Design review: a minibinder for ribosomal protein L11 methyltransferase

An arginine beside a pair of phenylalanines gives this site its character: one positive charge at the edge of a greasy patch. The target is ribosomal protein L11 methyltransferase, and the binder is a 90-residue minibinder. Everything below, structures and outcomes alike, is computed by a model that judges the interface; nothing has been measured.

Target sequence: MSCTFQFPRAPEHLLQALHEVIPDCELLAQQLPETTISLWLIPPVFPTDRLDDEVIRRIWNDTPYWIFCWASGLAMAQWLLAEPHHVKDKVVLDFGAGSGVVAIAAKMAGAKRVICCDIDKVSLEACRENALLNDVQLEYLDDLYQAEQVDVLLAADVLYDQCNRFFLDEFLKFSPEVWVADSRVKNFSHPKYQKIDERSATTWPDLDEAKEFRNVSFYKTL
Starting binder sequence: MIDFEEFEPKNMTFEEVLEYIKSEYEDEGEVVQGAVYKQEDGTRVTQLYVIGEDPDDSFYVDIAYNDDILFIQIVDDDDTEEFEYDLSDN

Co-folded model of the target and the binder:
């Protein structure tokens, strides 16, 4: 009767959600480069010989963002772990949390409270499972406008959608300090934000992205 | 391939066992390191995903380690092969 060892296995509801887009694909708890953070992510190799071009295109157009750790999120997580003073003892909100990597990093860096905010319910479930995987306790919210005031708001990969650019002004209603990390939008300018830094990161698993998408720009409110 | 029947992990730390297994499989394919998880009794567990040259040949290596035991489990679809080593004299 003894179950001596328990090996981590992908949560059933996340597997089911993944399989609606990529049938038979695995989720593996993978440790991210230059962090102690692990996430439930797809393996670096797909069985692409089973997929025609139409299926592959649909996957890239409809990809659940939580099955990858995107370059901007990874860079921000590494930055928080290396420079914990940005969030230590503060109340933090992670907007567009996706896999939850930024929120988990903020909590590990010593944030007092961290709120994962994402309109996508499956992404919030992934955040919950990833938080459990890393033994951190987070809070969850599916509507920014129900958030309380926070000390720091973090947002990775929010500039690619014009609707999300509206939120750059809205974030200031919820936090006096906002950090935005992005690797895909060029020539970004906003009167209340200033580019502070650039960092290199690769989406995990590696998607063989073009080099320009590996350069992550960090912006902070003035 | 590792010959686990002749593997002698005595006096190896968890990190040394893990690095040995990873290096042996990296000669044959890509190895994805899973999270290291700690059970209530202090046992450390992790999973490696070994991706062969043909992705259909991929499999898991489950590893559990504590002061008394190293346990290794090779998982390929429904097939499981287990190995257990006594560490209590370390």
């Amino acid at each position: 009767m003894s179950c001596t060892f328990q090996f981590p296995r992908a949560p059933e509801h996340l597997l089911q959600a993944l399989h609606e887009v990529i049938p038979d694909c695995e989720l593996l708890a993978q440790q991210l480069p230059e962090t102690t953070i692990s996430l439930w992510l797809i393996p670096p190799v797909f069985p692409t010989d089973r997929l025609d071009d139409e299926v592959i295109r649909r996957i890239w157009n409809d990809t659940p963002y939580w099955i990858f750790c995107w370059a901007s999120g990874l860079a921000m997580a590494q930055w928080l772990l290396a420079e914990p003073h940005h969030v230590k003892d503060k109340v933090v909100l992670d907007f567009g949390a996706g896999s939850g990597v930024v929120a988990i990093a903020a909590k590990m860096a010593g944030a007092k409270r961290v709120i994962c905010c994402d309109i996508d319910k499956v992404s919030l479930e992934a955040c919950r499972e990833n938080a459990l995987l890393n033994d951190v306790q987070l809070e969850y919210l599916d509507d920014l406008y129900q958030a309380e005031q926070v000390d720091v708001l973090l947002a990775a990969d929010v500039l690619y959608d014009q609707c999300n650019r509206f939120f750059l002004d809205e974030f200031l209603k919820f936090s006096p300090e906002v950090w935005v990390a992005d690797s895909r939008v060029k020539n970004f300018s906003h009167p209340k934000y200033q580019k502070i830094d650039e960092r290199s990161a690769t989406t995990w698993p590696d998607l063989d992205e073009a080099k320009e998408f590996r350069n992550v720009s960090f912006y902070k409110t003035l | 391939m590792i010959d686990f029947e002749e593997f002698e992990p005595k006096n190896m730390t968890f990190e040394e066992v893990l690095e040995y297994i990873k290096s042996e499989y990296e000669d044959e394919g890509e190895v994805v390191q899973g999270a290291v998880y700690k059970q209530e009794d202090g046992t450390r567990v992790t999973q490696l995903y070994v991706i062969g040259e043909d992705p259909d040949d991929s499999f898991y290596v489950d590893i559990a380690y504590n002061d008394d035991i190293l346990f290794i489990q090779i998982v390929d679809d429904d097939d499981t092969e287990e190995f257990e080593y006594d560490l209590s004299d370390n």

The arginine is target Arg9, and the phenylalanines are target Phe5 and Phe7. Nearby, target residues Leu28 to Gln31 form a strand, with Pro43 and Pro44 in a loop beside it. In the starting design, binder residues Gln33 and Ala35 pair backbone to backbone with target Gln31 and Ala29. Binder Ala64 and Phe71 pack on the phenylalanines, and binder Asp62 forms a salt bridge with Arg9. Each variant below is compared with the parent sequence, meaning the best design so far.

1. The first variant makes two swaps: Tyr37Phe on binder strand 2 and Glu84Leu on strand 6. Predicted affinity rises, and both swaps join the parent sequence. Tyr37 has no steady partner on the target, whereas Phe37 packs on target Pro8, Ala29 and Leu133. Leu84 only grazes target Met1. The likely reason is that a purely aromatic ring suits this greasy pocket better than one carrying a hydroxyl, though the pair is tested together and the credit can't be divided with certainty.

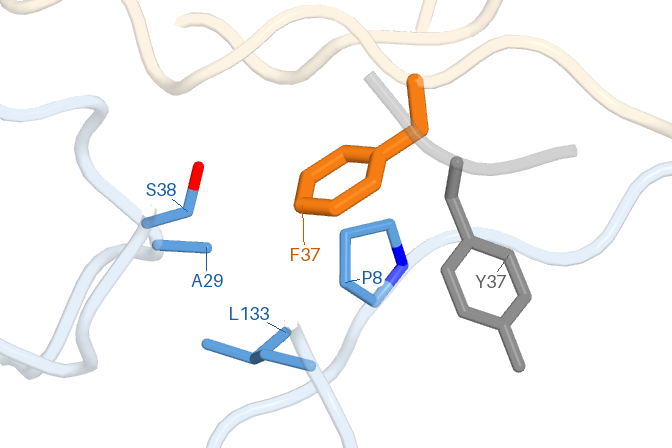
Tyr37Phe near target Pro8, Ala29, Ser38 and Leu133, with the old side chain in gray, the new one in orange and the target's residues in blue. Each close-up shows one of several predicted models, with close polar atoms joined by dashes; a bond that most other predictions lack is treated as absent in the text.

2. This variant pairs Gly34Arg, in the loop facing the target strand, with Ala64Glu on strand 4. The modelled interaction becomes far weaker, so the parent sequence stands. In the parent, Gly34 lightly touches target Leu28 and Ala29, while Ala64 packs on Phe5 and Phe7. The model can't place the variant reliably, so there are no new contacts to read. A charged glutamate probably sits poorly against two phenylalanines, but the arginine may be equally to blame.

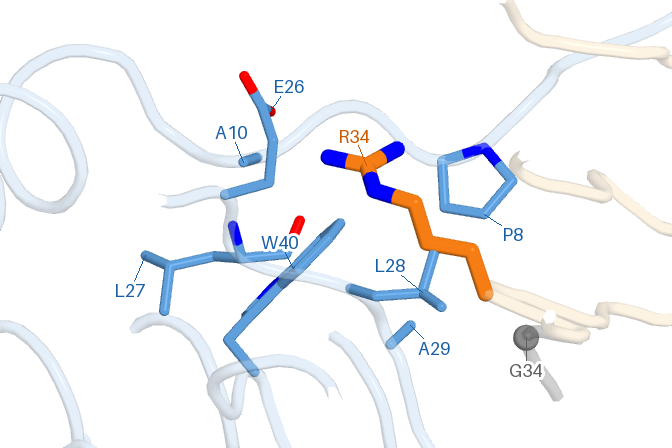
Gly34Arg, laid onto the earlier design's pose, near target Pro8, Ala10, Glu26, Leu27, Leu28, Ala29 and Trp40.

3. Here Val32Tyr on strand 1 is joined by Ile69Trp in a loop. Together they are predicted to diminish binding, and neither is kept. Val32 packs on target Leu28, Pro43 and Pro44. Tyr32 keeps only Pro44, adding a side-chain hydrogen bond to that residue's backbone. Trp69 stays on Phe5, as Ile69 does, yet binder Glu30, Ala35 and Thr43 lose their packing on Val45, Gln30 and Phe5. The larger side chains may disturb their neighbors, with no way to tell which matters more.

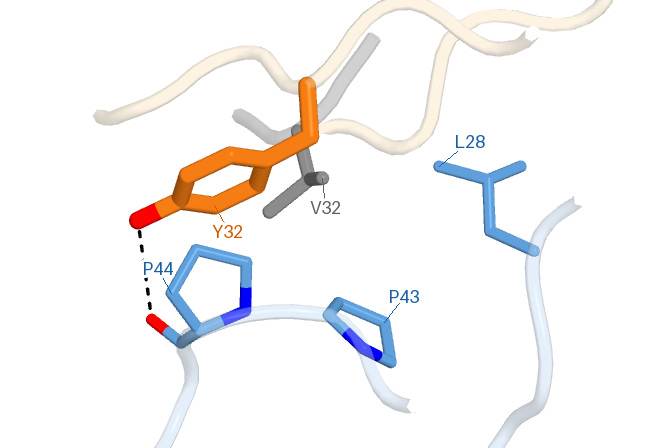
Val32Tyr near target Leu28, Pro43 and Pro44.

4. Phe37Val, on strand 2, comes with Ala64Phe, on strand 4. Predicted affinity falls sharply, and the parent sequence is unchanged. Phe37 fills a pocket formed by target Pro8, Ala29 and Leu133, and Ala64 rests on Phe5 and Phe7. Since the variant's modelled position isn't dependable, its contacts explain nothing directly. Valine is smaller and would be expected to fill less of the pocket, while phenylalanine may be too large at position 64; the two effects are not separated.

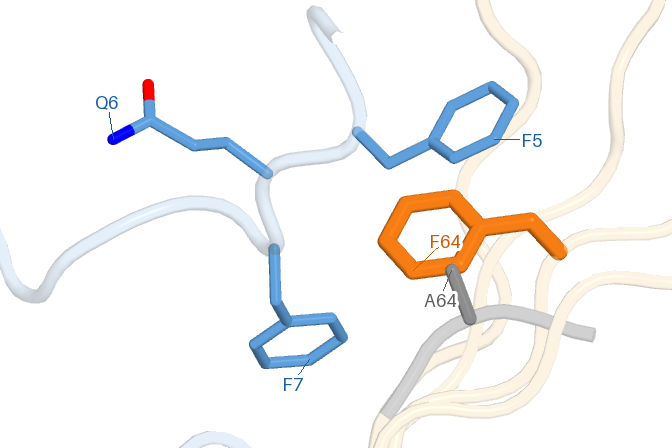
Ala64Phe near target Phe5, Gln6 and Phe7.

5. The swaps are Gly34Leu, in the loop by the target strand, and Gln73Met on strand 5. The modelled interaction gets much weaker, and the parent sequence carries on. Leu34 does pack on target Ala29 and Gln30, where Gly34 makes only slight contact, but the whole binder shifts. Val32 leaves Leu28 for target Trp204, and Gln39 gives up its side-chain hydrogen bond to the backbone of Gln6. Met73 trades a glancing touch on Phe7 and Arg9 for one on Cys3. Leucine's bulk may be what pushes the binder over, though Gln73Met can't be excluded.

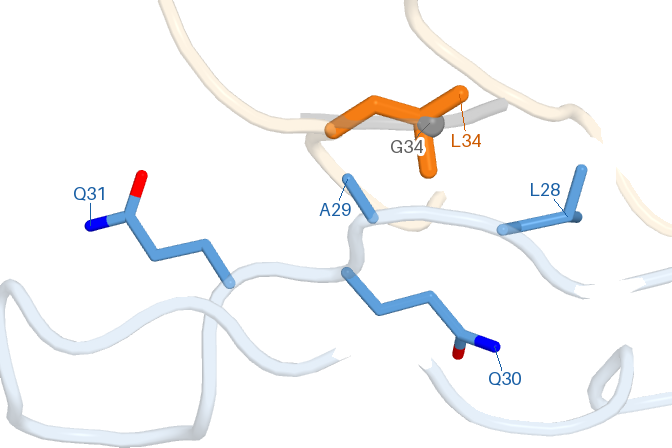
Gly34Leu near target Leu28, Ala29, Gln30 and Gln31.

6. Ala35Phe, in the loop alongside the target strand, is combined with Thr46Gln on strand 3. The pair is predicted to diminish binding severely, so both are dropped. Ala35 pairs with target Ala29 through its backbone and packs on Gln30; Thr46 is only near Phe7. No trustworthy placement emerges for the variant. One inference is that a phenylalanine at position 35 is too large for so close an approach to the strand, but the result belongs to the pair.

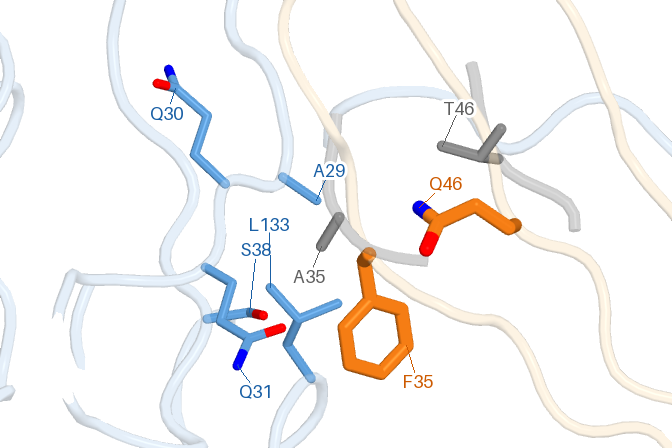
Ala35Phe and Thr46Gln, with target Ala29, Gln30, Gln31, Ser38 and Leu133 drawn.

7. Two polar swaps come next: Glu30Gln on strand 1 and Tyr60Arg on strand 4. Predicted affinity is essentially level, and the parent sequence is retained. Glu30 packs on target Val45, while Gln30 packs on Pro44 and Phe46. Tyr60 holds target Glu26 by a hydrogen bond and by packing; Arg60 has no steady partner, despite its opposite charge. The binder shifts, and Val32 moves from Leu28 to target Gln30 as Gln33 regains its backbone pairing with Gln31. These gains perhaps offset the contacts lost at Glu26.

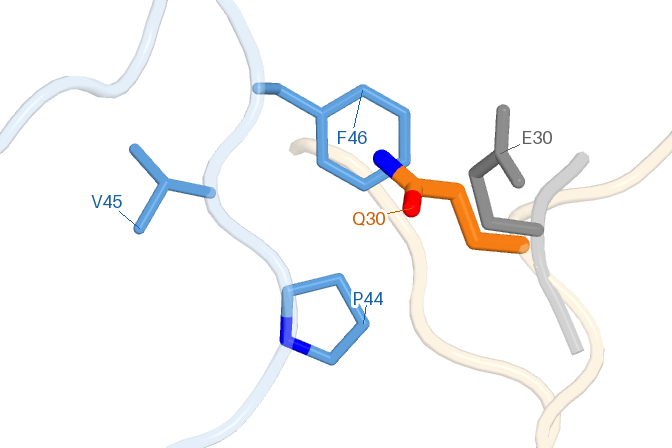
Glu30Gln near target Pro44, Val45 and Phe46, with the old binder laid onto the new pose.

8. This variant has a single swap, Tyr60Phe on strand 4. Predicted affinity rises, and Phe60 enters the parent sequence. Tyr60 both hydrogen-bonds to target Glu26 and packs on it; Phe60 keeps the packing and gives up the hydrogen bond. The contact list alone doesn't explain why that helps. A plausible inference is that the hydroxyl costs more to hold at the interface than its bond returns. Because nothing else changes, the predicted gain belongs to this swap.

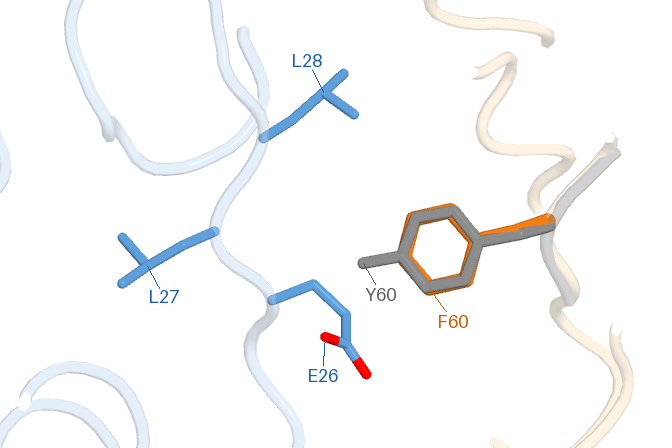
Tyr60Phe near target Glu26, Leu27 and Leu28.

9. Gln33Thr, on strand 1, accompanies Ala35Tyr in the neighboring loop. The modelled interaction weakens greatly, and the parent sequence remains. Tyr35 still pairs with target Ala29 through its backbone and packs on it, but Ala35's packing on Gln30 and Gln31 is gone. Thr33 loses a faint touch on Leu28, which binder Tyr49 now reaches instead. The tyrosine's size may spoil the close fit along the strand, although the threonine could contribute.

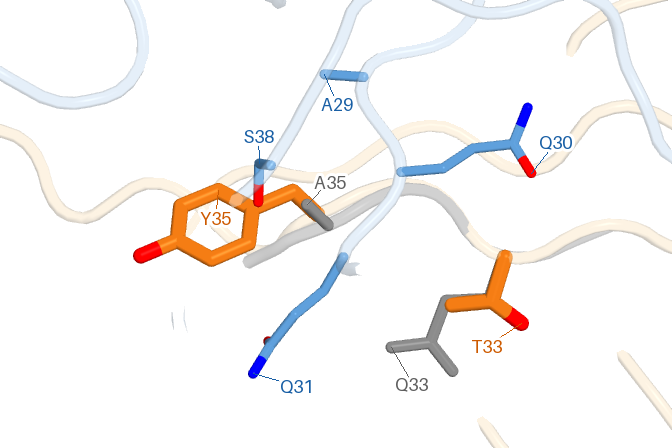
Ala35Tyr and Gln33Thr near target Ala29, Gln30, Gln31 and Ser38.

10. Only Ile69Val, in the loop before strand 5, is altered. Predicted affinity barely moves, and the parent sequence keeps its isoleucine. Both side chains pack on target Phe5. Valine is slightly smaller but just as greasy, which probably explains why the model hardly distinguishes them.

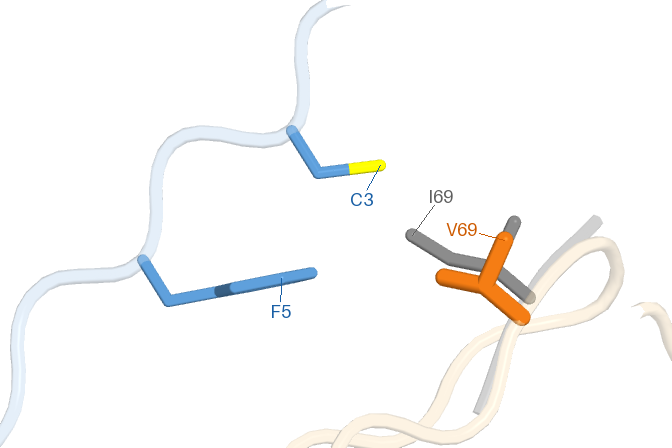
Ile69Val near target Cys3 and Phe5.

11. Phe37Asn, on strand 2, stands alone. It is predicted to diminish binding, so the phenylalanine stays. Phe37 packs on target Pro8, Ala29, Ser38 and Leu133; Asn37 is left with a weak touch on Pro8, and binder Ala35 also loses its packing on Gln30. A small polar side chain likely gives this greasy pocket too little to hold. As a single swap, it ties the predicted loss to position 37 itself.

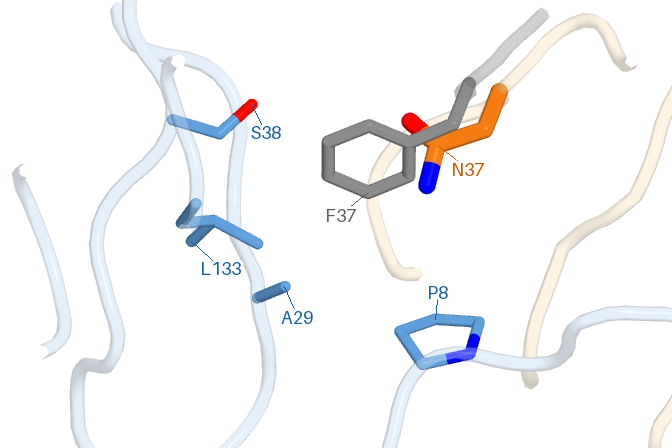
Phe37Asn near target Pro8, Ala29, Ser38 and Leu133.

12. Two isoleucines arrive together: Gly34Ile in the strand-facing loop and Thr43Ile on strand 3. The modelled interaction gets weaker, and the parent sequence is kept. Ile34 packs on target Leu28 and Ala29, Ile43 stays on Phe5 as Thr43 does, and binder Gln47 gains packing on Phe7 and a side-chain hydrogen bond to the backbone of Pro8. Against this, Ala35 loses Gln30 and Tyr49 loses Pro43. The contacts don't fully account for the fall; added bulk at position 34 is one possible cause.

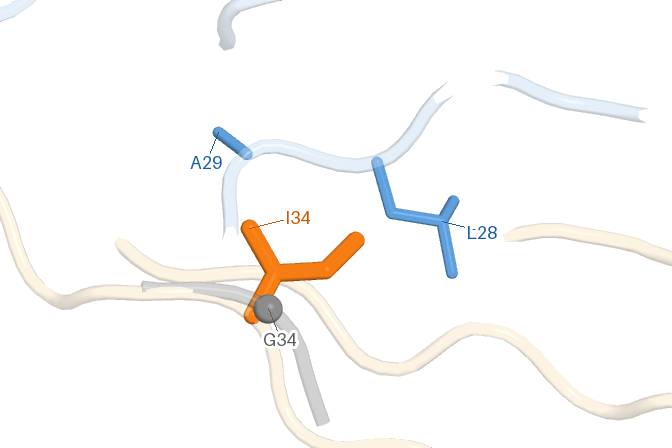
Gly34Ile near target Leu28 and Ala29.

13. Ala35Phe reappears, now with Phe71Ser on strand 5. Predicted affinity falls steeply, and neither swap is adopted. Ala35 lies along target Ala29, Gln30 and Gln31, and Phe71 packs on Phe5 and Phe7. The model finds no reliable pose for the variant. Serine is small and polar, so it would be expected to leave the phenylalanines poorly covered, but the share owed to each swap is unknown.

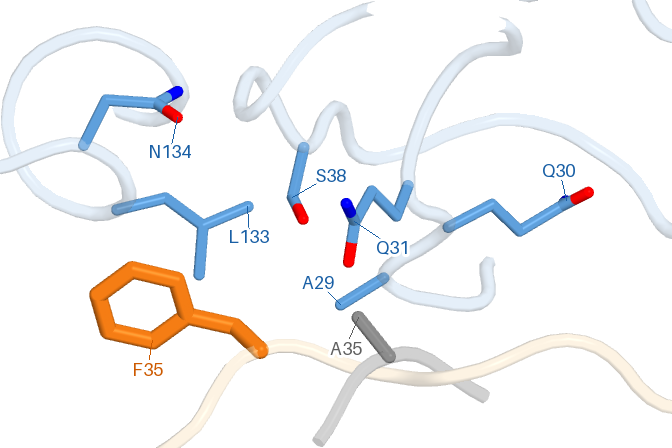
Ala35Phe near target Ala29, Gln30, Gln31, Ser38, Leu133 and Asn134.

14. Glu30Ile on strand 1 joins Phe60Lys on strand 4. Binding is predicted to be much weaker, and the parent sequence holds. Ile30 merely skims target Pro44 and Val45, much as Glu30 skims Val45. Phe60 packs on Glu26, but Lys60 finds no steady partner. The binder shifts much as it does in variant 7, and here Phe37 also loses Ala29. That lost greasy contact may contribute, yet the contacts don't explain such a large drop.

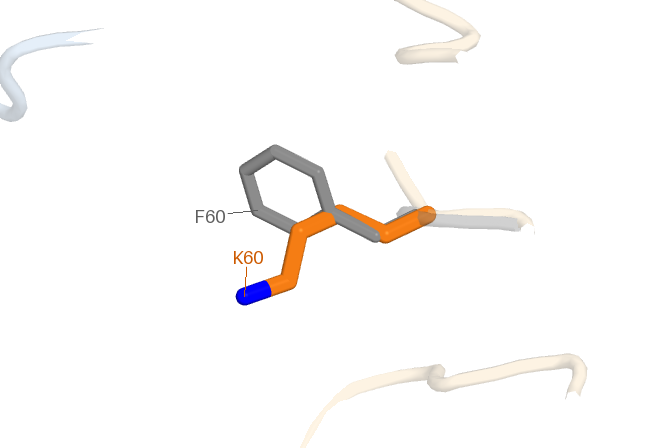
Phe60Lys, with the old binder laid onto the new pose and no target residue close enough to be drawn.

15. Ala35Met, beside the target strand, is paired with Ile69Phe in the loop near Phe5. The modelled interaction is far weaker, leaving the parent sequence as it was. Ala35 has its backbone pairing with target Ala29 and its packing on Gln30 and Gln31; Ile69 packs on Phe5. The variant has no dependable pose to compare. Methionine is flexible but still much larger than alanine, so crowding is a reasonable inference, with Ile69Phe a possible partner in the loss.

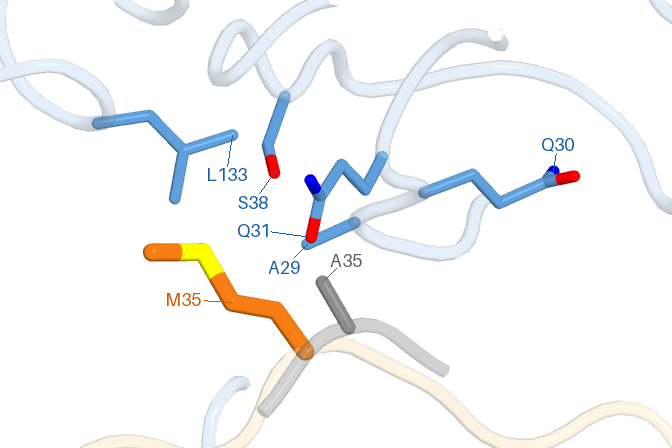
Ala35Met near target Ala29, Gln30, Gln31, Ser38 and Leu133.

16. Glu30Gly on strand 1 and Gln47Thr on strand 3 are made together. They are predicted to boost binding, and both become part of the parent sequence. Glu30's faint touch on target Val45 disappears with glycine. Gln47 packs on Leu28, while Thr47 lightly meets Phe7, Arg9 and Leu28. Elsewhere, binder Leu70 packs on Phe5 and Glu81 forms a salt bridge with Arg9, though Ala64 loses Phe7. The added opposite charge at Arg9 may help; which swap brings it about is not resolved.

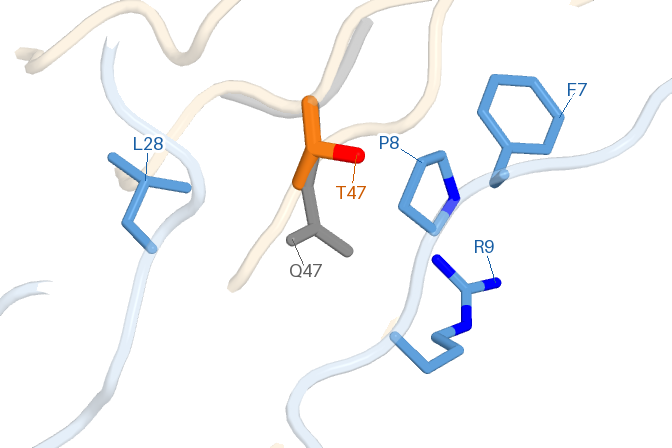
Gln47Thr near target Phe7, Pro8, Arg9 and Leu28.

The best design overall is this last variant, which carries Glu30Gly, Tyr37Phe, Gln47Thr, Tyr60Phe and Glu84Leu. Its predicted affinity is far above that of the starting design.

Final binder sequence: MIDFEEFEPKNMTFEEVLEYIKSEYEDEGGVVQGAVFKQEDGTRVTTLYVIGEDPDDSFFVDIAYNDDILFIQIVDDDDTEEFLYDLSDN

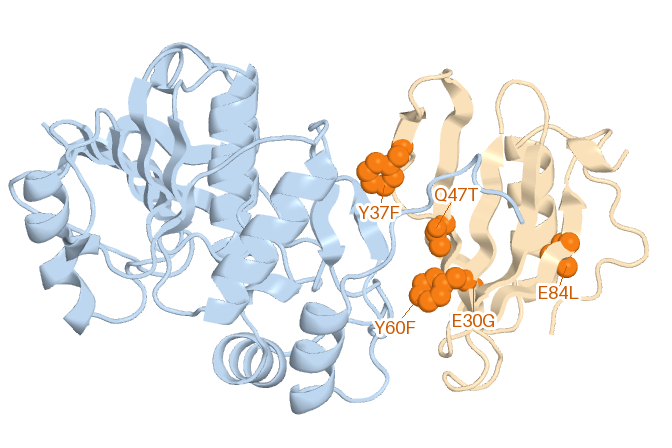
The whole final complex, with the target in pale blue, the binder in pale orange and the side chains that differ from the start as orange spheres.

What this target wants, as far as the predictions go, is a close, mostly greasy fit with negative charge placed at Arg9. Position 37 carries much of it: the model favors phenylalanine in the pocket of Pro8, Ala29, Ser38 and Leu133, and asparagine alone weakens the result. Position 60 favors phenylalanine against Glu26; arginine and lysine, each tested with a partner, bring no predicted gain.

Along the target strand, the predictions favor small residues. Alanine at 35 outperforms phenylalanine, tyrosine and methionine, and glycine at 34 outperforms arginine, leucine and isoleucine, though every one of those swaps has a companion. Around Phe5 and Phe7, the model favors keeping Ala64 and Phe71, again on evidence from paired swaps. Position 69 accepts isoleucine or valine about equally, while the larger aromatics appear only in weaker pairs.

Asp62 and Glu81 both meet Arg9 in the final model, so acids there look worth keeping, although neither is tested directly. Acids are less welcome elsewhere: binder Asp56 lies close to target Asp24, and binder Asp79 close to target Glu12. Those like charges are untested and are sensible places to look next.